Designing a minibinder for a putative hydrogenase subunit

The target is a putative soluble hydrogenase subunit from Staphylococcaceae, possibly just one domain of it.

Target sequence: MHNVTLSIKQVLKAALKALGLEIYGDEENEMKMVICIKIPNGVDDATFREGLLKHYGIEIAGSFGDLQGKIWRIGIMGYAVEKQNILTFLSVFSLYLAQQGVT

Starting binder sequence: DDDDDDEEIEKAIQRIIKAYLAVVRAIKSDSPSEEADYLEKKLEALRNGDFSSEDYKYILSIVLSIGSALLRLMRRLLQ

Here is the predicted structure of the unmutated complex.
């Protein structure tokens, strides 16, 4: 049995919740290197993701099927290797959410 | 008057401060330290106050400076 230690994933989840975003899913079925969040009301999924990539070079993934247009998937593999990217991501993501009218 | 654009920028900066506060508080919960306490207090002062009536560029520069210190703290404390 190994100890649970605070991880970059847990830190990123805490920050996303503080921004008013809702984490989707539960820990038992959660992919190890991905955080899923509910897309905020009033935001067009494809438009937001394309703009985030085009203007800021940050890519997040959408979902398929019944979850299409409802869930974003944020990959954290690079952040687990280079911790400095989590603060940059949070700064840019926060700014872009504000620009798109998310409260 | 002249504050519509400035107000949107201030709201965006407040969101960054809020995200950074969540990060430092998660770290404090796991690994309390005087540095984490100091960074939290600086962030709360920016969040709560008319921070010397400075424009957003100055406030952002302070936020980014705190972010650099927070990143260095994270590198020492997280796996």
């Amino acid at each position: 049995m190994h100890n649970v230690t605070l991880s970059i994933k847990q830190v990123l989840k805490a920050a996303l919740k503080a921004l008013g975003l809702e984490i989707y899913g539960d820990e038992e079925n959660e992919m190890k290197m991905v955080i899923c969040i509910k897309i905020p009301n009033g935001v067009d999924d494809a438009t937001f993701r394309e703009g985030l990539l085009k203007h800021y070079g940050i890519e997040i993934a959408g979902s398929f099927g019944d979850l299409q247009g409802k869930i974003w998937r944020i990959g954290i593999m690079g952040y687990a290797v280079e911790k400095q990217n989590i603060l940059t991501f949070l700064s840019v993501f926060s700014l872009y959410l504000a620009q798109q009218g998310v409260t | 008057d002249d504050d519509d654009d400035d107000e949107e920028i201030e709201k965006a900066i407040q969101r960054i401060i809020k995200a950074y506060l969540a990060v430092v508080r998660a770290i404090k919960s796991d690994s309390p330290s005087e540095e984490a306490d100091y960074l939290e207090k600086k962030l709360e002062a920016l969040r709560n106050g008319d921070f010397s009536s400075e424009d957003y560029k100055y406030i952002l520069s302070i936020v980014l400076s705190i972010g650099s210190a927070l990143l260095r703290l994270m590198r020492r404390l997280l796996q």

Every structure and every effect on binding described here is predicted by computation, not measured.

What does I27A, in helix 1, do to the starting binder, which serves as the first reference? The calculation disfavors it, and the reference stays. The binder's Ile27 rests against the target's Leu6, whereas the alanine version has no reliable predicted placement on the target. Shortening the side chain may remove hydrophobic support for the interface or for the binder's own fold.

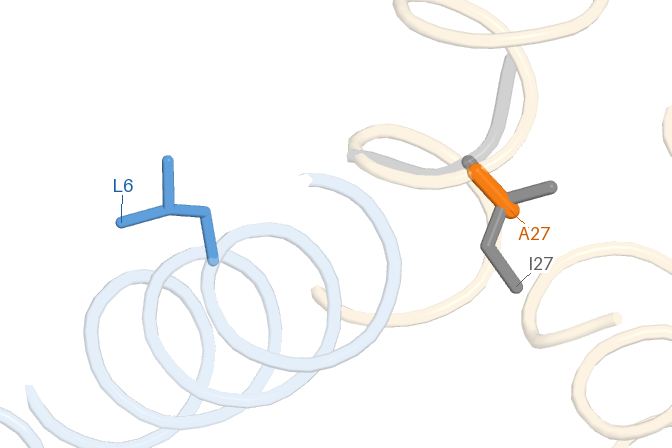
I27A beside the target's Leu6, with the old side chain in gray, the new one in orange and target residues in blue. In every panel, a dashed line is a polar contact in that particular model; the text goes by what most predictions agree on, which may be fewer bonds.

How do R75N and L77V, both in helix 3, fare together? The pair is favored and becomes the reference. The binder's Arg75 hydrogen-bonds to the target's Gln84, while Asn75 only grazes the target's Lys83. Leu77 has no lasting target contact, and Val77 just brushes the target's Val4. Contacts also shift along helix 1, where the binder's Glu8 reaches the target's Gln99 and Arg15 gains the target's Ser94 and Leu97. The binder may be seated better overall, but neither mutation can be credited alone.

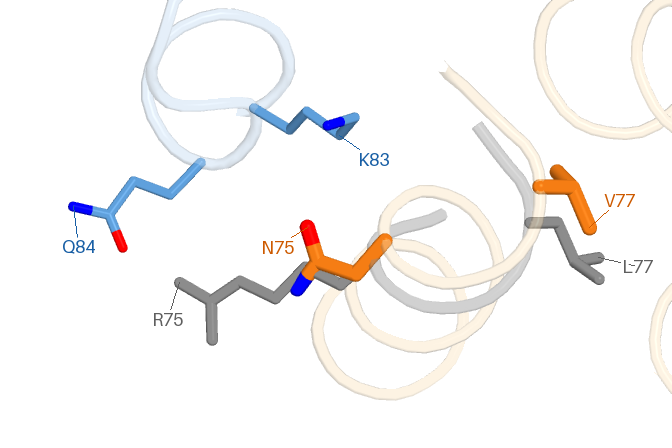
R75N and L77V, with the target's Lys83 and Gln84.

What comes of R15K in helix 1? The calculation strongly favors it, and Lys15 is carried forward. Like arginine, the lysine lies against the target's Leu19, Ser94, Leu97 and Ala98 and hydrogen-bonds to the backbone of Val102, though it gives up the bond to the Leu97 backbone. The contacts alone do not explain so large a gain. Possibly lysine's slimmer tip fits this partly hydrophobic site more easily than arginine's broad guanidinium group.

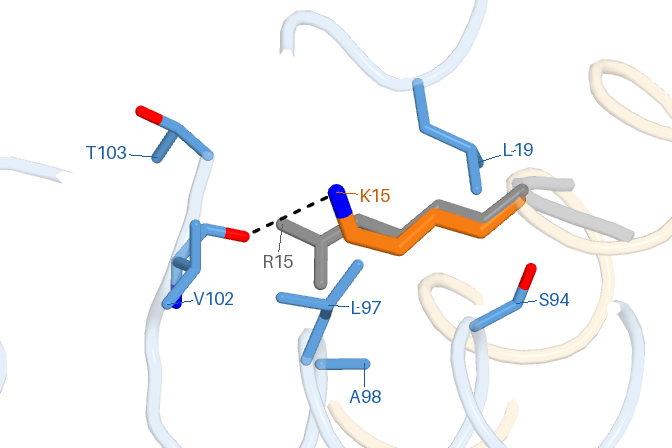
R15K among the target's Leu19, Ser94, Leu97, Ala98, Val102 and Thr103.

Where does a trial of N75W in helix 3 and Q79S in the terminal loop lead? The calculation is indifferent, so neither is kept. Trp75 lies against the target's Lys83 and Gln84, where asparagine hardly makes contact. Ser79 replaces glutamine's glancing contacts by resting on the target's Thr5 and hydrogen-bonding to the Leu6 backbone. Meanwhile the binder's Leu71 and Met74 lose the target's Lys83, so gains and losses may cancel.

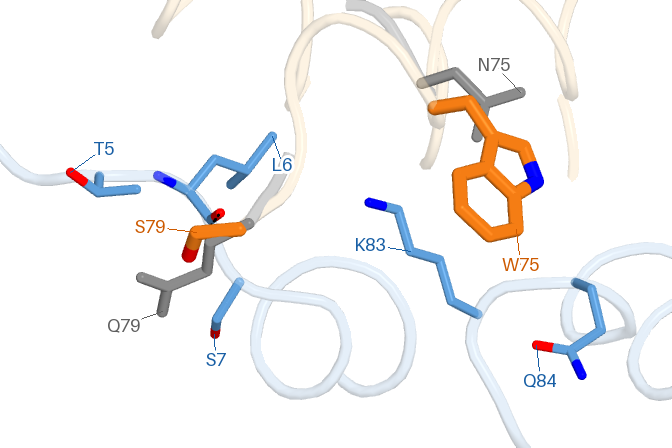
N75W and Q79S, with the target's Thr5, Leu6, Ser7, Lys83 and Gln84.

What about Q79N by itself? It is neither favored nor disfavored, and Gln79 stays. The binder's glutamine skims the target from Thr5 to Ile8 and at Lys83, while the shorter asparagine settles on Thr5. This end of the chain seems to accept several polar side chains about equally.

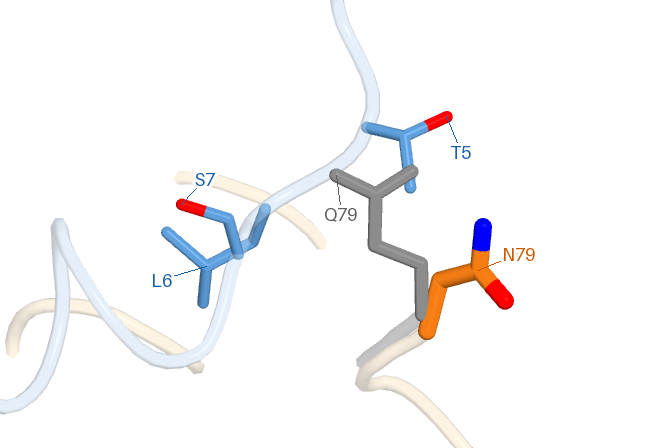
Q79N near the target's Thr5, Leu6 and Ser7.

How does the calculation treat A12M with K18V, both in helix 1? It strongly disfavors them, and both are dropped. The binder's Ala12 touches the target's Leu95, and methionine extends to Ala98 and Gln99 as well. Val18 sits against the target's Ala18, which Lys18 only brushes. The added contact does not account for the loss. Methionine could crowd a close approach between helices, or valine, a poorer helix former, could unsettle the binder, but the trial cannot separate these.

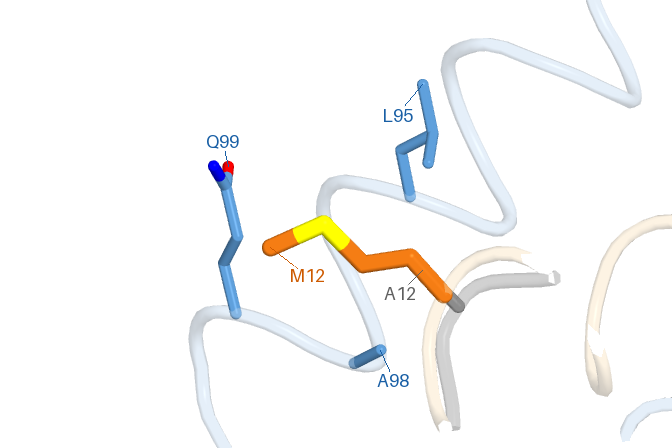
A12M, with the target's Leu95, Ala98 and Gln99.

What is the effect of D30S in helix 1? The calculation shows no real preference, and Asp30 remains. Both side chains touch the target's Leu6, and serine adds a hydrogen bond to the target's Val4 backbone. Such a bond may be worth little at the edge of an interface, where water can serve as a partner instead.

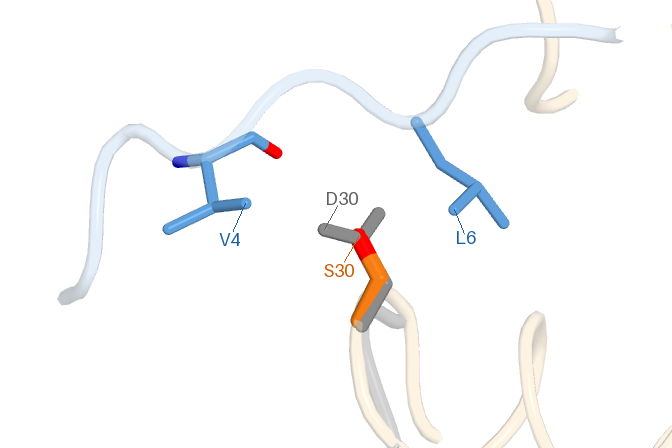
D30S beside the target's Val4 and Leu6.

What happens with E8Y in helix 1 and M74W in helix 3? The result is about level with the reference, which is retained. Tyr8 keeps glutamate's contact with the target's Gln99, hydrogen-bonds to it, and also covers Leu95 and Ala98. Trp74 keeps methionine's contacts with the target's Lys83 and Leu87 and spreads to Ile8, Val11 and Ile86. However, the binder's Leu70 loses the target's Leu87, Leu78 loses the target's Val11, and Tyr20 loses its bond to the target's Ser91. The large rings may displace about as much as they add.

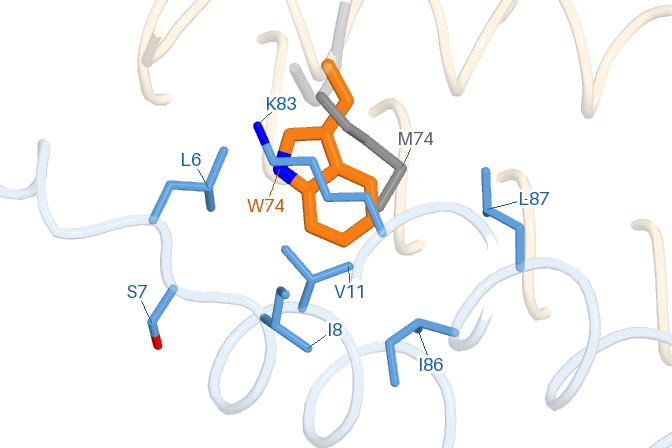
M74W, with the target's Ile8, Val11, Lys83, Ile86 and Leu87.

How does M74Q fare alongside Q79Y? This combination is heavily disfavored and is discarded. In the reference, the binder's Met74 lies on the target's Lys83 and Leu87, and Gln79 makes only light contact. The mutant yields no dependable model of the complex. A polar amide at position 74 plausibly suits its hydrophobic surroundings poorly, although the bulky tyrosine could also be responsible.

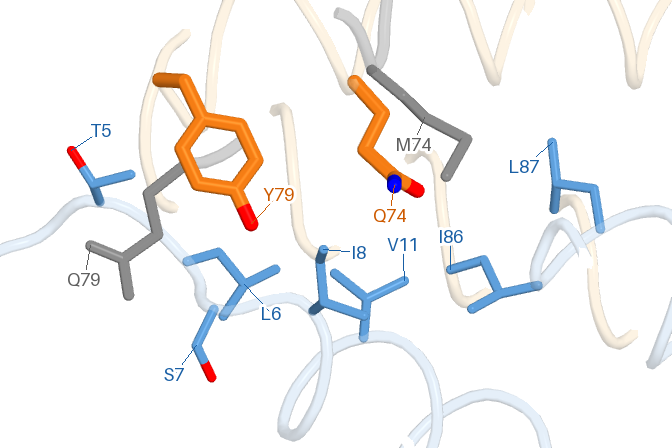
M74Q and Q79Y, with the target's Thr5, Leu6, Ile8, Val11, Ile86 and Leu87.

What does L78I do in the terminal loop? The calculation rates the two about equally, so Leu78 stays. The binder's leucine touches the target's Leu6, Val11 and Lys83. Isoleucine keeps these, adds Ser7 and Ile8, and makes a hydrogen bond to Lys83 involving the backbone. Either branched hydrophobic side chain appears to cover this patch adequately.

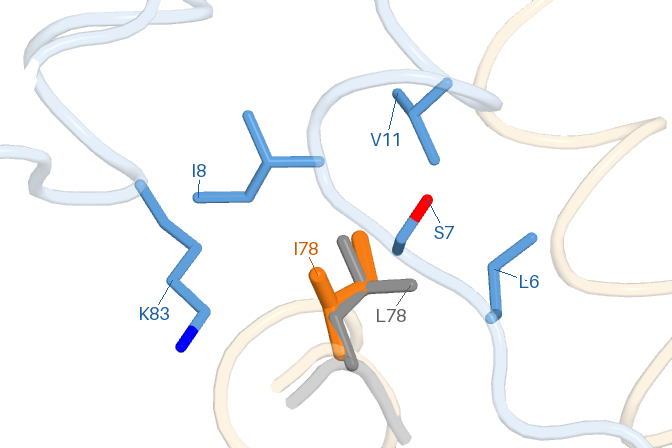
L78I among the target's Leu6, Ser7, Ile8, Val11 and Lys83.

What follows from M74L in helix 3? Leucine is favored by the calculation and joins the reference. The binder's contact at this position moves from the target's Lys83 and Leu87 to Val11. The binder's Val23 now reaches the target's Leu87, and Asp30 hydrogen-bonds to the target's Leu6 backbone. Among the losses are the binder's Ile27 contact with that same Leu6 and its Tyr20 bond to the target's Ser91. Leucine is hydrophobic like methionine but less flexible, and may let the neighboring side chains settle more snugly.

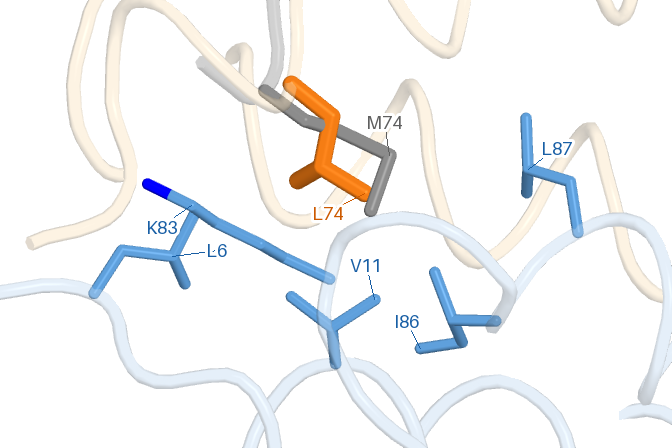
M74L, with the target's Leu6, Val11, Lys83, Ile86 and Leu87.

With Leu74 in place, how does the reversal K15R turn out? It is strongly disfavored, and lysine is retained. Both side chains hydrogen-bond to the backbone of the target's Val102 and Thr103, but arginine lacks lysine's packing against Leu19 and Leu97. The binder's Glu8 also loses the target's Gln99, although Tyr20 regains its bond to the target's Ser91. Lysine is thus preferred in both backgrounds, and since the charge is the same, shape is the likelier reason.

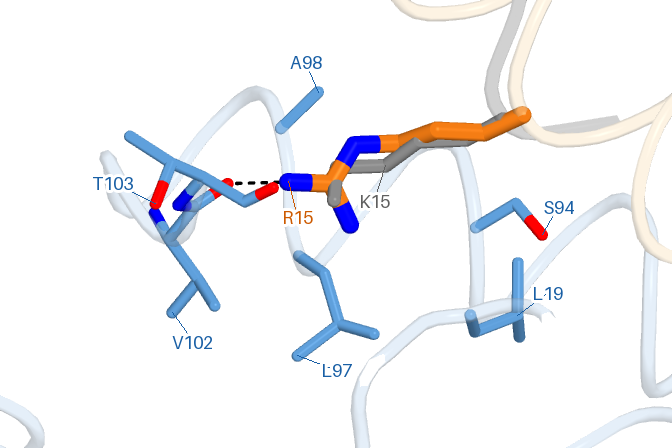
K15R among the target's Leu19, Ser94, Leu97, Ala98, Val102 and Thr103.

What results from A19I in helix 1 with L71Q in helix 3? The calculation disfavors the pair, leaving the reference unchanged. Ile19 keeps alanine's contact with the target's Leu19 and adds Leu90. Gln71 trades leucine's packing on the target's Leu87 for contact with Gln84 and a hydrogen bond to the Lys83 backbone. The binder's Glu8, Ala12 and Lys15 each lose a contact, which suggests that the larger isoleucine nudges helix 1 away, though both mutations may contribute.

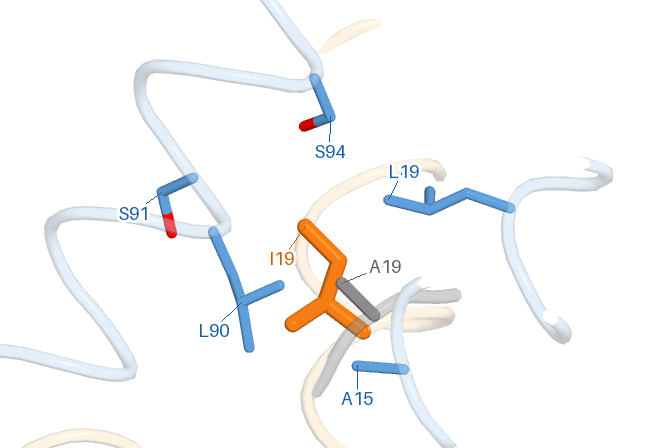
A19I, with the target's Ala15, Leu19, Leu90, Ser91 and Ser94.

How do E8Q and I16F, both in helix 1, compare with the reference? They are disfavored by a wide margin and are not kept. The binder's position 8 still touches the target's Gln99, and position 16 still touches the target's Ser91. Farther off, the binder's Asp30 switches its hydrogen bond from the target's Leu6 to Thr5, and Gln79 loses its bond to that threonine. These modest shifts leave the drop unexplained. The phenyl ring may be too bulky, or the lost negative charge may matter.

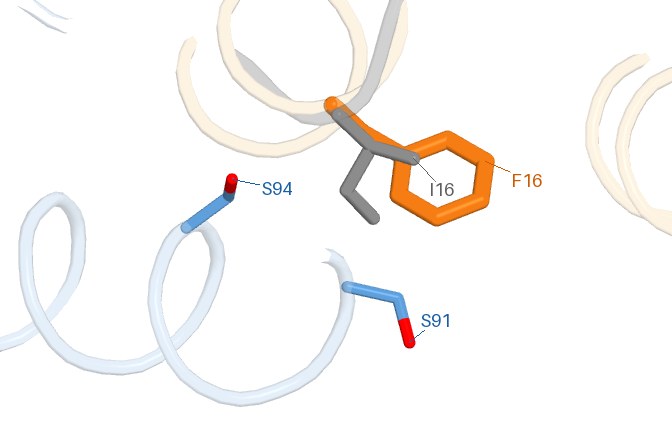
I16F beside the target's Ser91 and Ser94.

What does A19I do on its own? The calculation strongly disfavors it, so Ala19 stays. The binder's alanine sits against the target's Leu19, while the isoleucine version cannot be placed on the target with any certainty. There is probably too little room here for a large branched side chain. The milder loss when L71Q accompanies it hints at partial compensation, but says little about L71Q alone.

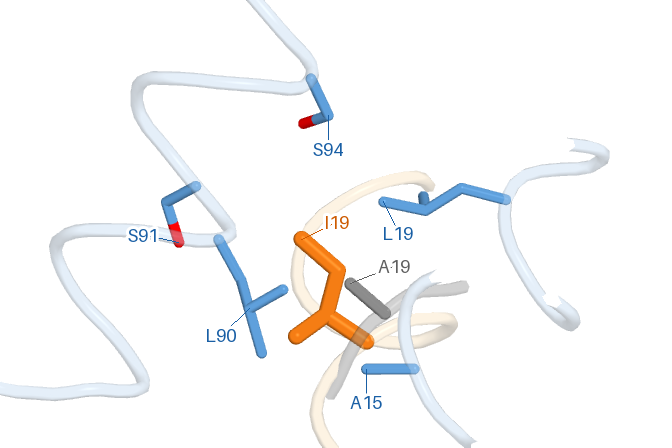
A19I alone, with the target's Ala15, Leu19, Leu90, Ser91 and Ser94.

How does I16V in helix 1 fare with V77T in helix 3? Together they are disfavored, and the reference holds. Val16 keeps isoleucine's contact with the target's Ser91 and adds Leu95, while Thr77, like valine, only skims the target's Leu6. Elsewhere the binder's Glu8, Val23 and Gln79 lose interactions with the target's Gln99, Leu87 and Thr5, respectively. A smaller side chain at position 16 may alter how the helix sits, but threonine's share is unknown.

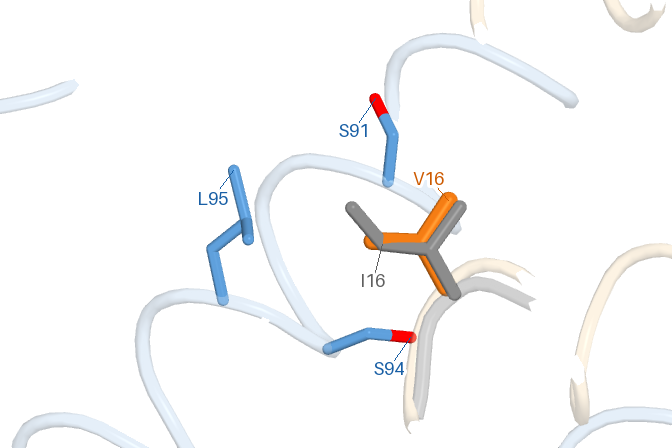
I16V, with the target's Ser91, Ser94 and Leu95.

The best design overall carries R15K, M74L, R75N and L77V. The calculation strongly favors it over the start and models its interface with confidence.

Final binder sequence: DDDDDDEEIEKAIQKIIKAYLAVVRAIKSDSPSEEADYLEKKLEALRNGDFSSEDYKYILSIVLSIGSALLRLLNRVLQ

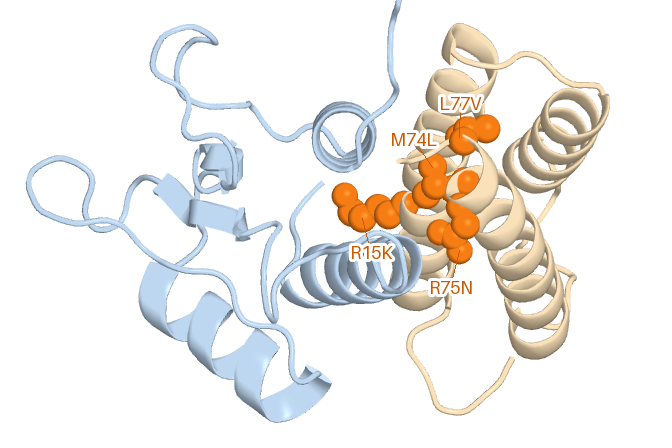
The final complex, with the target in pale blue, the binder in pale orange and side chains that differ from the start as orange spheres.

For this target, the predictions favor a closely fitting, largely hydrophobic face formed by the binder's helices 1 and 3 and its terminal loop. The clearest preferences are lysine at position 15, reaching past the target's Leu19 and Leu97 to the Val102 and Thr103 backbone, alanine at 19 against the target's Leu19, and leucine at 74 against the target's Val11. The binder's Tyr20, Val23, Leu70 and Leu71 cover the target's Leu87, and leucine or isoleucine serves at 78 beside the target's Leu6. Ala12, Ile16 and the Asn75 and Val77 pair are worth keeping in the binder, though the evidence comes from combined mutations. Binder positions 30 and 79 tolerate the small polar replacements tried.

The predictions argue against arginine at 15, isoleucine at 19 and alanine at 27, and less certainly against added bulk at 12, a change of size at 16 or a polar side chain at 74. Extra contacts and hydrogen bonds do not by themselves improve predicted binding, so each mutation is best judged by how the whole interface responds.